Side-chain preferences of a minibinder against a YlbF family regulator

An exposed methionine, set among leucines and an isoleucine, marked the helical site studied on this YlbF family regulator from Eubacteriales. Around that hydrophobic patch lay polar residues, including a row of glutamates. An 84-residue minibinder was edited in rounds, each starting from and compared with the best design so far, called the baseline. Binding was never measured, and all structures and outcomes described here were computed predictions.

Target sequence: MGEMKEVYEHAQSLGQALADSPIFTRMQTAQAAVELSGVASACIALYQTKRNELQQLMATAGATPEQIHAASEDLELAEKALNENDEVKELLEAQAAFQQMMKQVNALIGFYVGGSASGEGSCSGSCESCAGCH

Starting binder sequence: PEELRRLLERFGSDPVEVAEVIRAYFEEALRRGDEEAVREAIEVARELYRRAKEAWERSPGDPEAEERYMVFMYLYYTLYFEAQ

In the starting model, binder helix 4 laid aromatic residues and methionines across the target's Leu54, Met58, Ile68 and their neighbours. Helix 3 supplied salt bridges to the target's Glu73, Glu76 and Lys103.

The first round, E35D, shortened a helix 3 glutamate that paired with the target's Lys103. Predicted affinity rose, and the edit was kept. Aspartate preserved the salt bridge, possibly with less flexibility to lose on binding, although the contacts alone did not explain the gain.

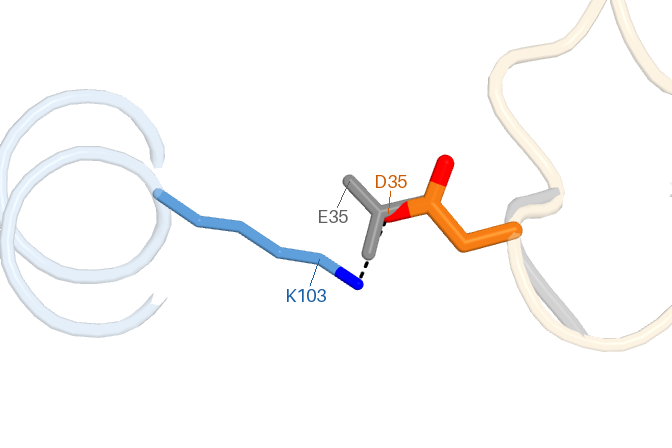
E35D beside target Lys103, with the old binder laid onto the new pose, the old side chain in gray, the new one in orange and the target residue in blue. These views use one predicted model apiece and draw its polar contacts as dashes; the discussion ignores those that don't recur across predictions.

Round 2 introduced Y74K in helix 4, where tyrosine rested against the target's Met58 and Ile68 and hydrogen-bonded to the Met58 backbone. The variant was a poorer predicted binder and was dropped. Lysine only grazed Met58, and a new hydrogen bond from binder Tyr69 to target His69 apparently could not offset the lost contacts.

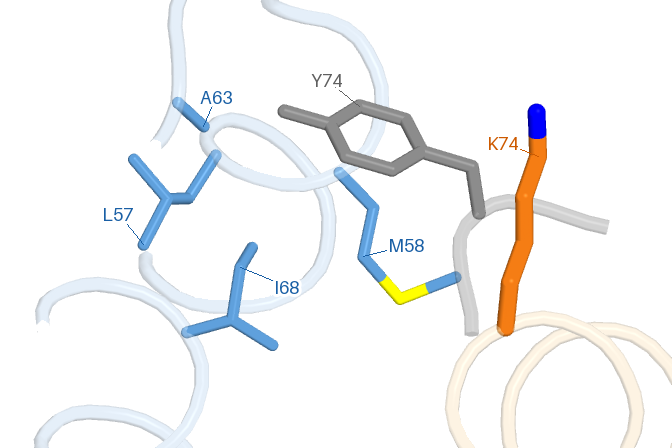
Y74K with target Leu57, Met58, Ala63 and Ile68.

Next, Y80G removed a helix 4 side chain that hydrogen-bonded to the target's Tyr47 and Glu79. Predicted affinity fell sharply, leaving the baseline in place. The variant could not be positioned reliably, but glycine can make neither side-chain bond and also tends to destabilize helices.

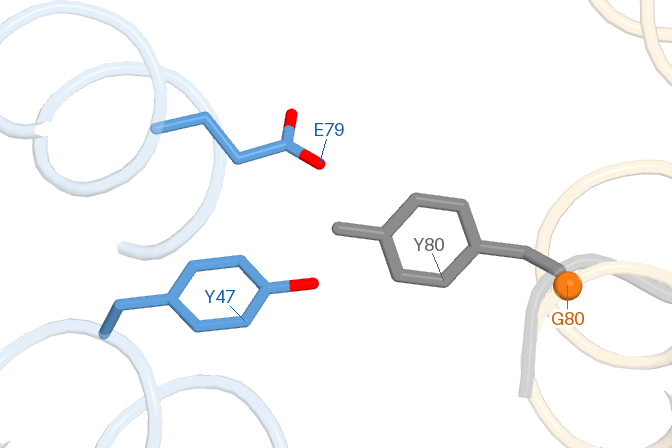
Y80G with target Tyr47 and Glu79.

In round 4, Y74E put an acid in place of the tyrosine lying on target Met58 and Ile68. This lowered predicted affinity and was rejected. No dependable pose emerged; a carboxylate would presumably suit the hydrophobic surface poorly, and it cannot donate a hydrogen bond to a backbone carbonyl.

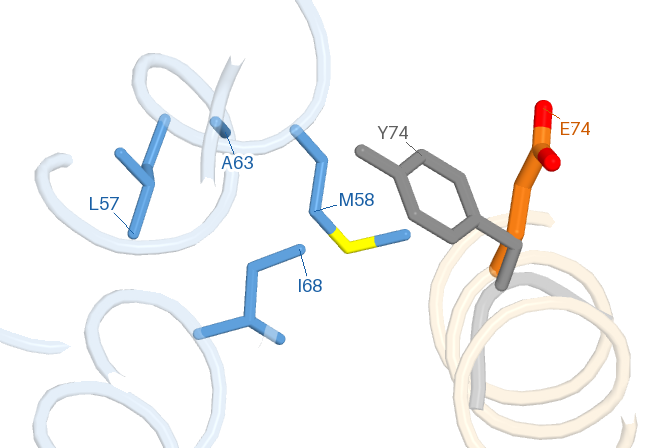
Y74E near target Leu57, Met58, Ala63 and Ile68.

Y74F then kept the same residue's ring while removing the hydroxyl that bonded to the target's Met58 backbone. The result was a much poorer predicted binder, so tyrosine stayed. Its placement was uncertain, but the loss suggested that the polar tip mattered and that a ring alone was insufficient.

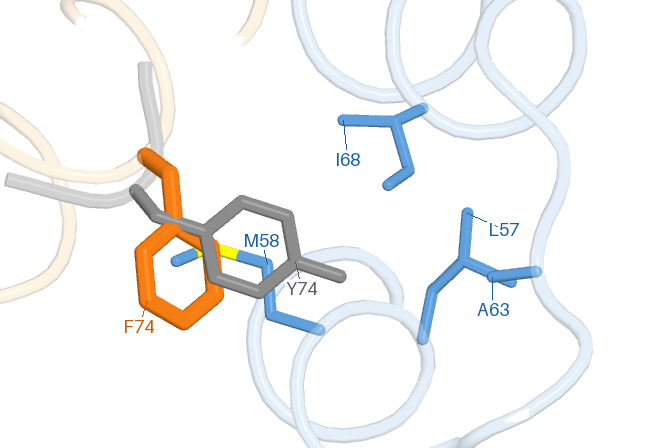
Y74F alongside target Leu57, Met58, Ala63 and Ile68.

Round 6, Y80F, deleted the hydroxyl through which binder Tyr80 reached target Tyr47 and Glu79. A large fall in predicted affinity followed, and the edit was discarded. There was no trustworthy complex to inspect, but since phenylalanine shared glycine's fate, this position probably needed a polar group more than bulk.

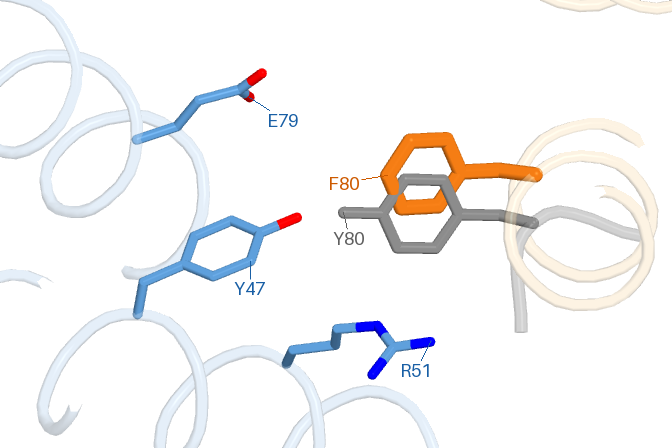
Y80F with target Tyr47, Arg51 and Glu79.

Y77W, in round 7, enlarged a helix 4 residue nestled among the target's Leu54, Met58, Ser72 and Leu75. It gave a better predicted binder and joined E35D in the baseline. Tryptophan retained those neighbours and also reached Glu76, suggesting that the broader indole covered the patch more fully. Elsewhere, binder Tyr69 and Met73 gained interactions with target His69, while binder Glu57 lost touch with it, and binder Trp56 and Glu66 left target Pro65.

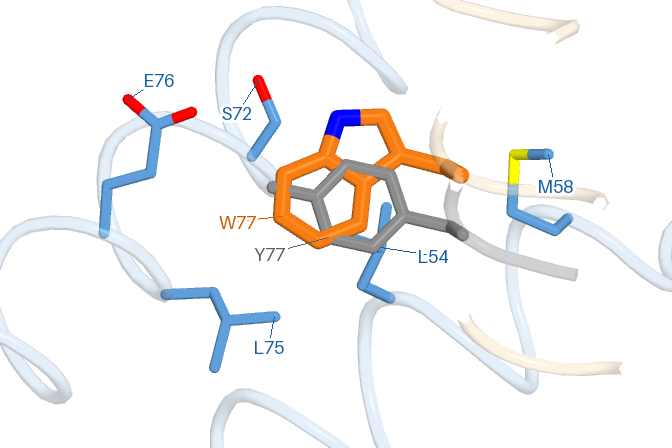
Y77W among target Leu54, Met58, Ser72, Leu75 and Glu76.

Round 8 combined two helix 4 edits, M73F/L75V. Binder Met73 touched the target's Pro65, Ile68 and His69, whereas binder Leu75 had no consistent target partner. Predicted affinity was essentially unchanged, and neither edit was retained. Phe73 met target Leu54, Met58, Ile68 and Ser72, Val75 stayed clear of the interface, and binder Lys53 and Trp56 gained packing. One set of contacts may have replaced a comparable one, though opposing effects of the edits could not be excluded.

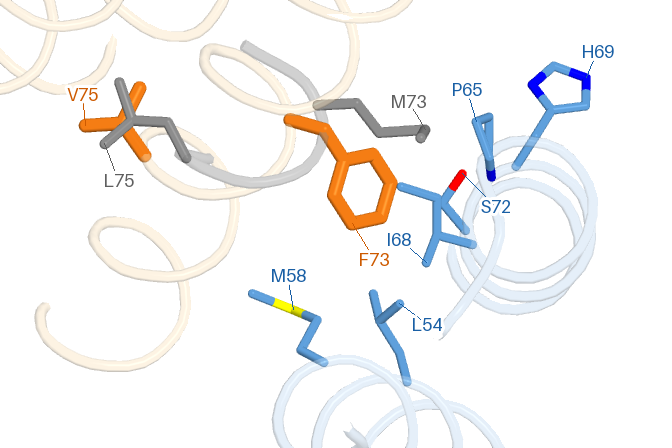
M73F/L75V with target Leu54, Met58, Pro65, Ile68, His69 and Ser72.

F81S exchanged a helix 4 ring spanning the target's Arg51, Leu54, Gln55 and Met58 for a small polar group. Predicted affinity fell steeply, and phenylalanine remained. The binding mode was unresolved, but serine was probably too small to cover the hydrophobic residues and the aliphatic stems of their polar neighbours.

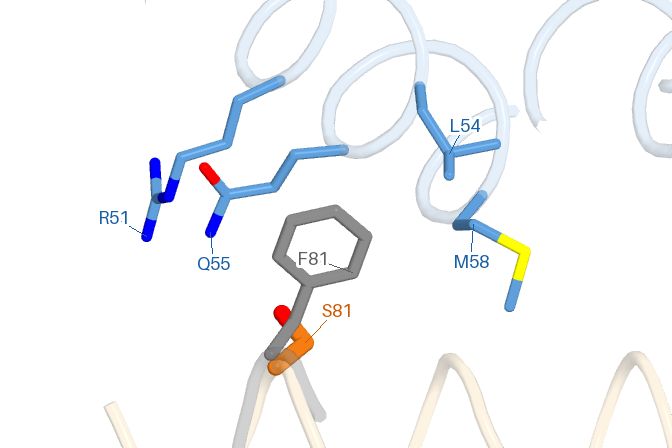
F81S, laid onto the earlier design's pose, with target Arg51, Leu54, Gln55 and Met58.

Round 10 made W56Y in helix 3, where tryptophan leaned on the target's His69. The variant proved a poorer predicted binder and was set aside. Tyrosine made no lasting contact with the target, perhaps because its smaller ring could not maintain the overlap with the histidine.

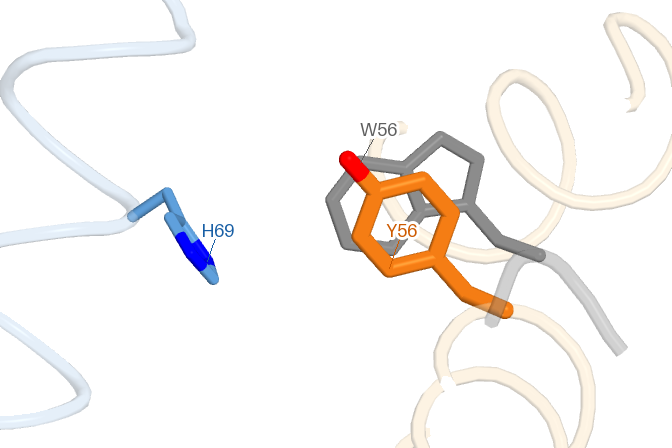
W56Y beside target His69.

W77F next reduced the indole that contacted target Leu54, Met58, Ser72, Leu75 and Glu76 to a phenyl ring. Predicted affinity dropped far below that of the baseline, which kept tryptophan. No reliable pose was obtained. Phenylalanine was both the smallest residue tried here and the only one without a side-chain hydrogen-bond donor, and either property could have mattered.

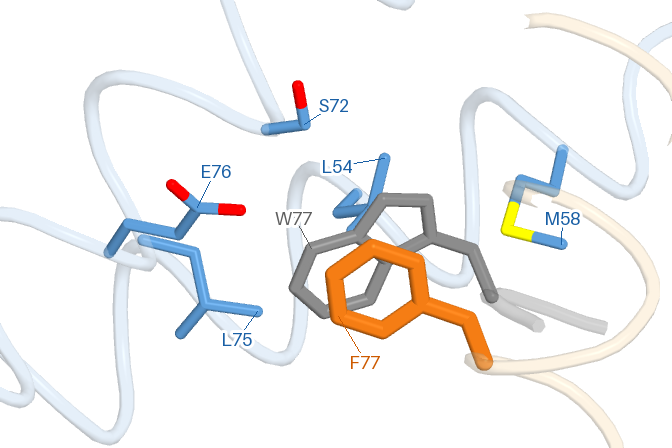
W77F among target Leu54, Met58, Ser72, Leu75 and Glu76.

Round 12 tested Y74L, at a point when the tyrosine packed against target Met58 and Ile68 without its earlier backbone bond. Leucine made a far poorer predicted binder and was not adopted. The complex was poorly defined, but as with phenylalanine, hydrophobicity alone seemed inadequate here.

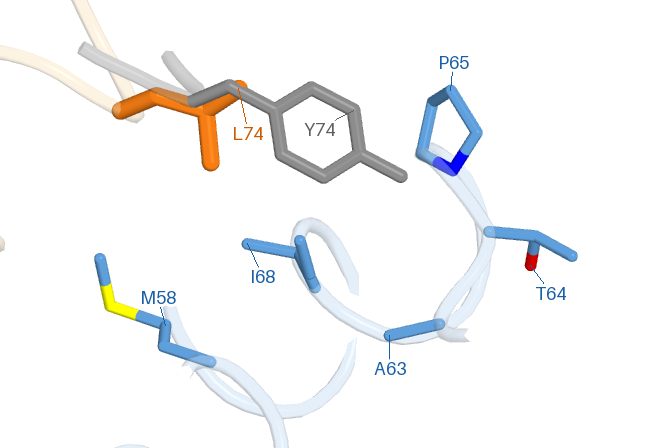
Y74L with target Met58, Ala63, Thr64, Pro65 and Ile68.

In round 13, E36D/Y80K altered a helix 3 glutamate with no regular target contact, together with the tyrosine then hydrogen-bonded to target Tyr47. Predicted affinity rose, and both edits were carried forward. Asp36 remained unengaged, while Lys80 formed a salt bridge with target Glu79. The pose shifted, adding packing at binder Lys53, Glu66 and Met70 and removing some at Met73, Trp77 and Phe81. The new charge pair was a plausible cause, consistent with a polar requirement at position 80, but neither edit was tested alone.

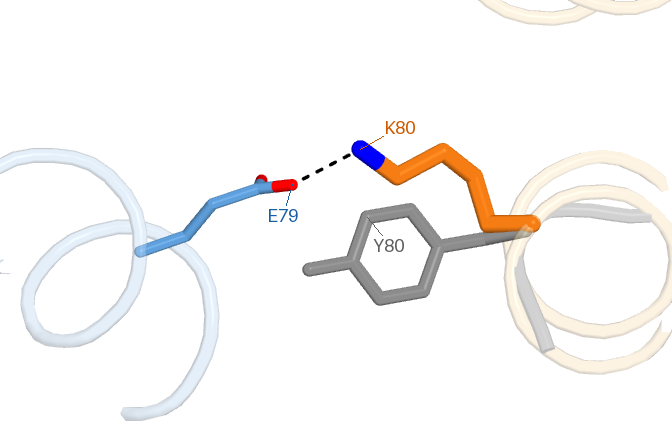
Y80K beside target Glu79, with the old binder laid onto the new pose.

Y74R followed, again replacing the tyrosine against target Met58 and Ile68. Predicted affinity held about level, and the baseline stood. Arginine lost Ile68 but lay along Met58 and hydrogen-bonded to its backbone. Like tyrosine, it may have offered the reach to combine packing with hydrogen-bond donation, which lysine had not achieved.

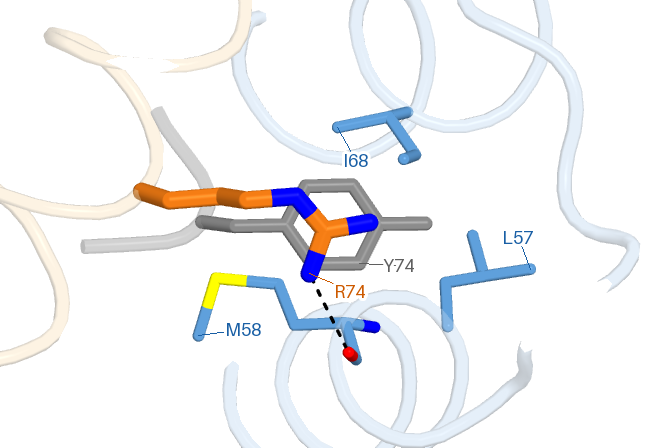
Y74R with target Leu57, Met58 and Ile68.

Round 15 applied Y49F to a helix 3 tyrosine that hydrogen-bonded to target Ser72 and Glu76 and also rested on the latter. A better predicted binder resulted and became the baseline. Phenylalanine kept only the packing against Glu76, and binder Met70 lost contact with target Ile68. These losses did not explain the gain, though the hydroxyl's bonds may not have repaid the cost of taking it out of water.

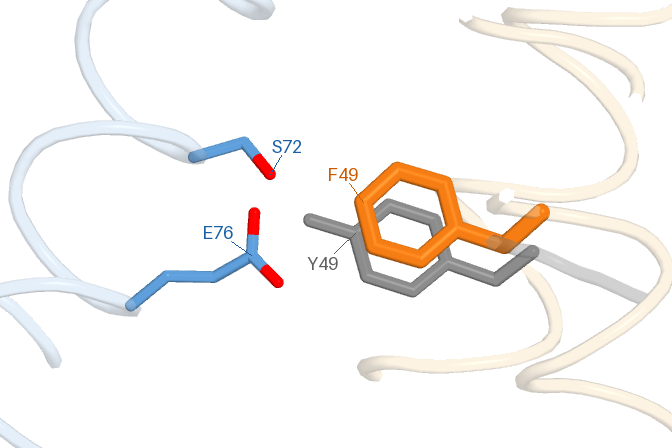
Y49F with target Ser72 and Glu76.

Round 16 repeated Y74R on this new background, in which the tyrosine still touched target Met58 and Ile68. Again there was little change in predicted affinity, and the edit was not kept. Arginine made the same contacts with Met58, its backbone bond perhaps balancing the loss of Ile68.

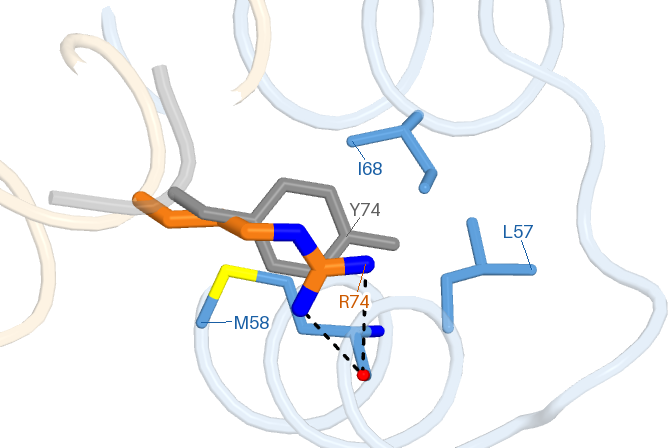
Y74R near target Leu57, Met58 and Ile68.

The best design overall was that of round 15, carrying E35D/E36D/Y49F/Y77W/Y80K. It was a far better predicted binder than the starting design, although its interface was modelled with only moderate confidence.

Final binder sequence: PEELRRLLERFGSDPVEVAEVIRAYFEEALRRGDDDAVREAIEVARELFRRAKEAWERSPGDPEAEERYMVFMYLYWTLKFEAQ

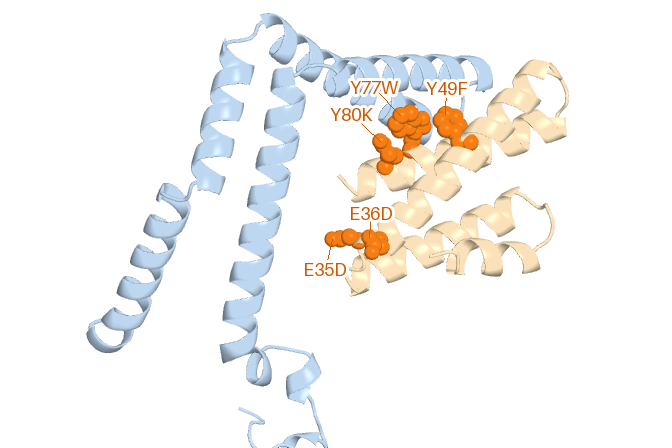
The whole final complex, with the target in pale blue, the binder in pale orange and side chains that differ from the start as orange spheres.

Taken together, the predictions favored an interface carried by large side chains on binder helix 4, covering the target's Leu54, Met58, Ile68 and Leu75. They preferred tryptophan at binder position 77 and phenylalanine over serine at 81. Position 74 suited a long side chain able both to pack on target Met58 and to donate a hydrogen bond, with tyrosine and arginine about equal. Position 80 suited a polar group reaching target Glu79, with lysine doing best in the company of E36D.

On binder helix 3, the predictions favored aspartate at 35 opposite target Lys103, phenylalanine at 49 against Glu76 and tryptophan at 56 against His69. Binder Lys53 bridged target Glu73 and Glu76 but was never varied. The changes to avoid, by predicted affinity, were smaller side chains at 56 and 81, phenylalanine at 77, glycine or phenylalanine at 80, and lysine, glutamate or, above all, a purely hydrophobic residue at 74.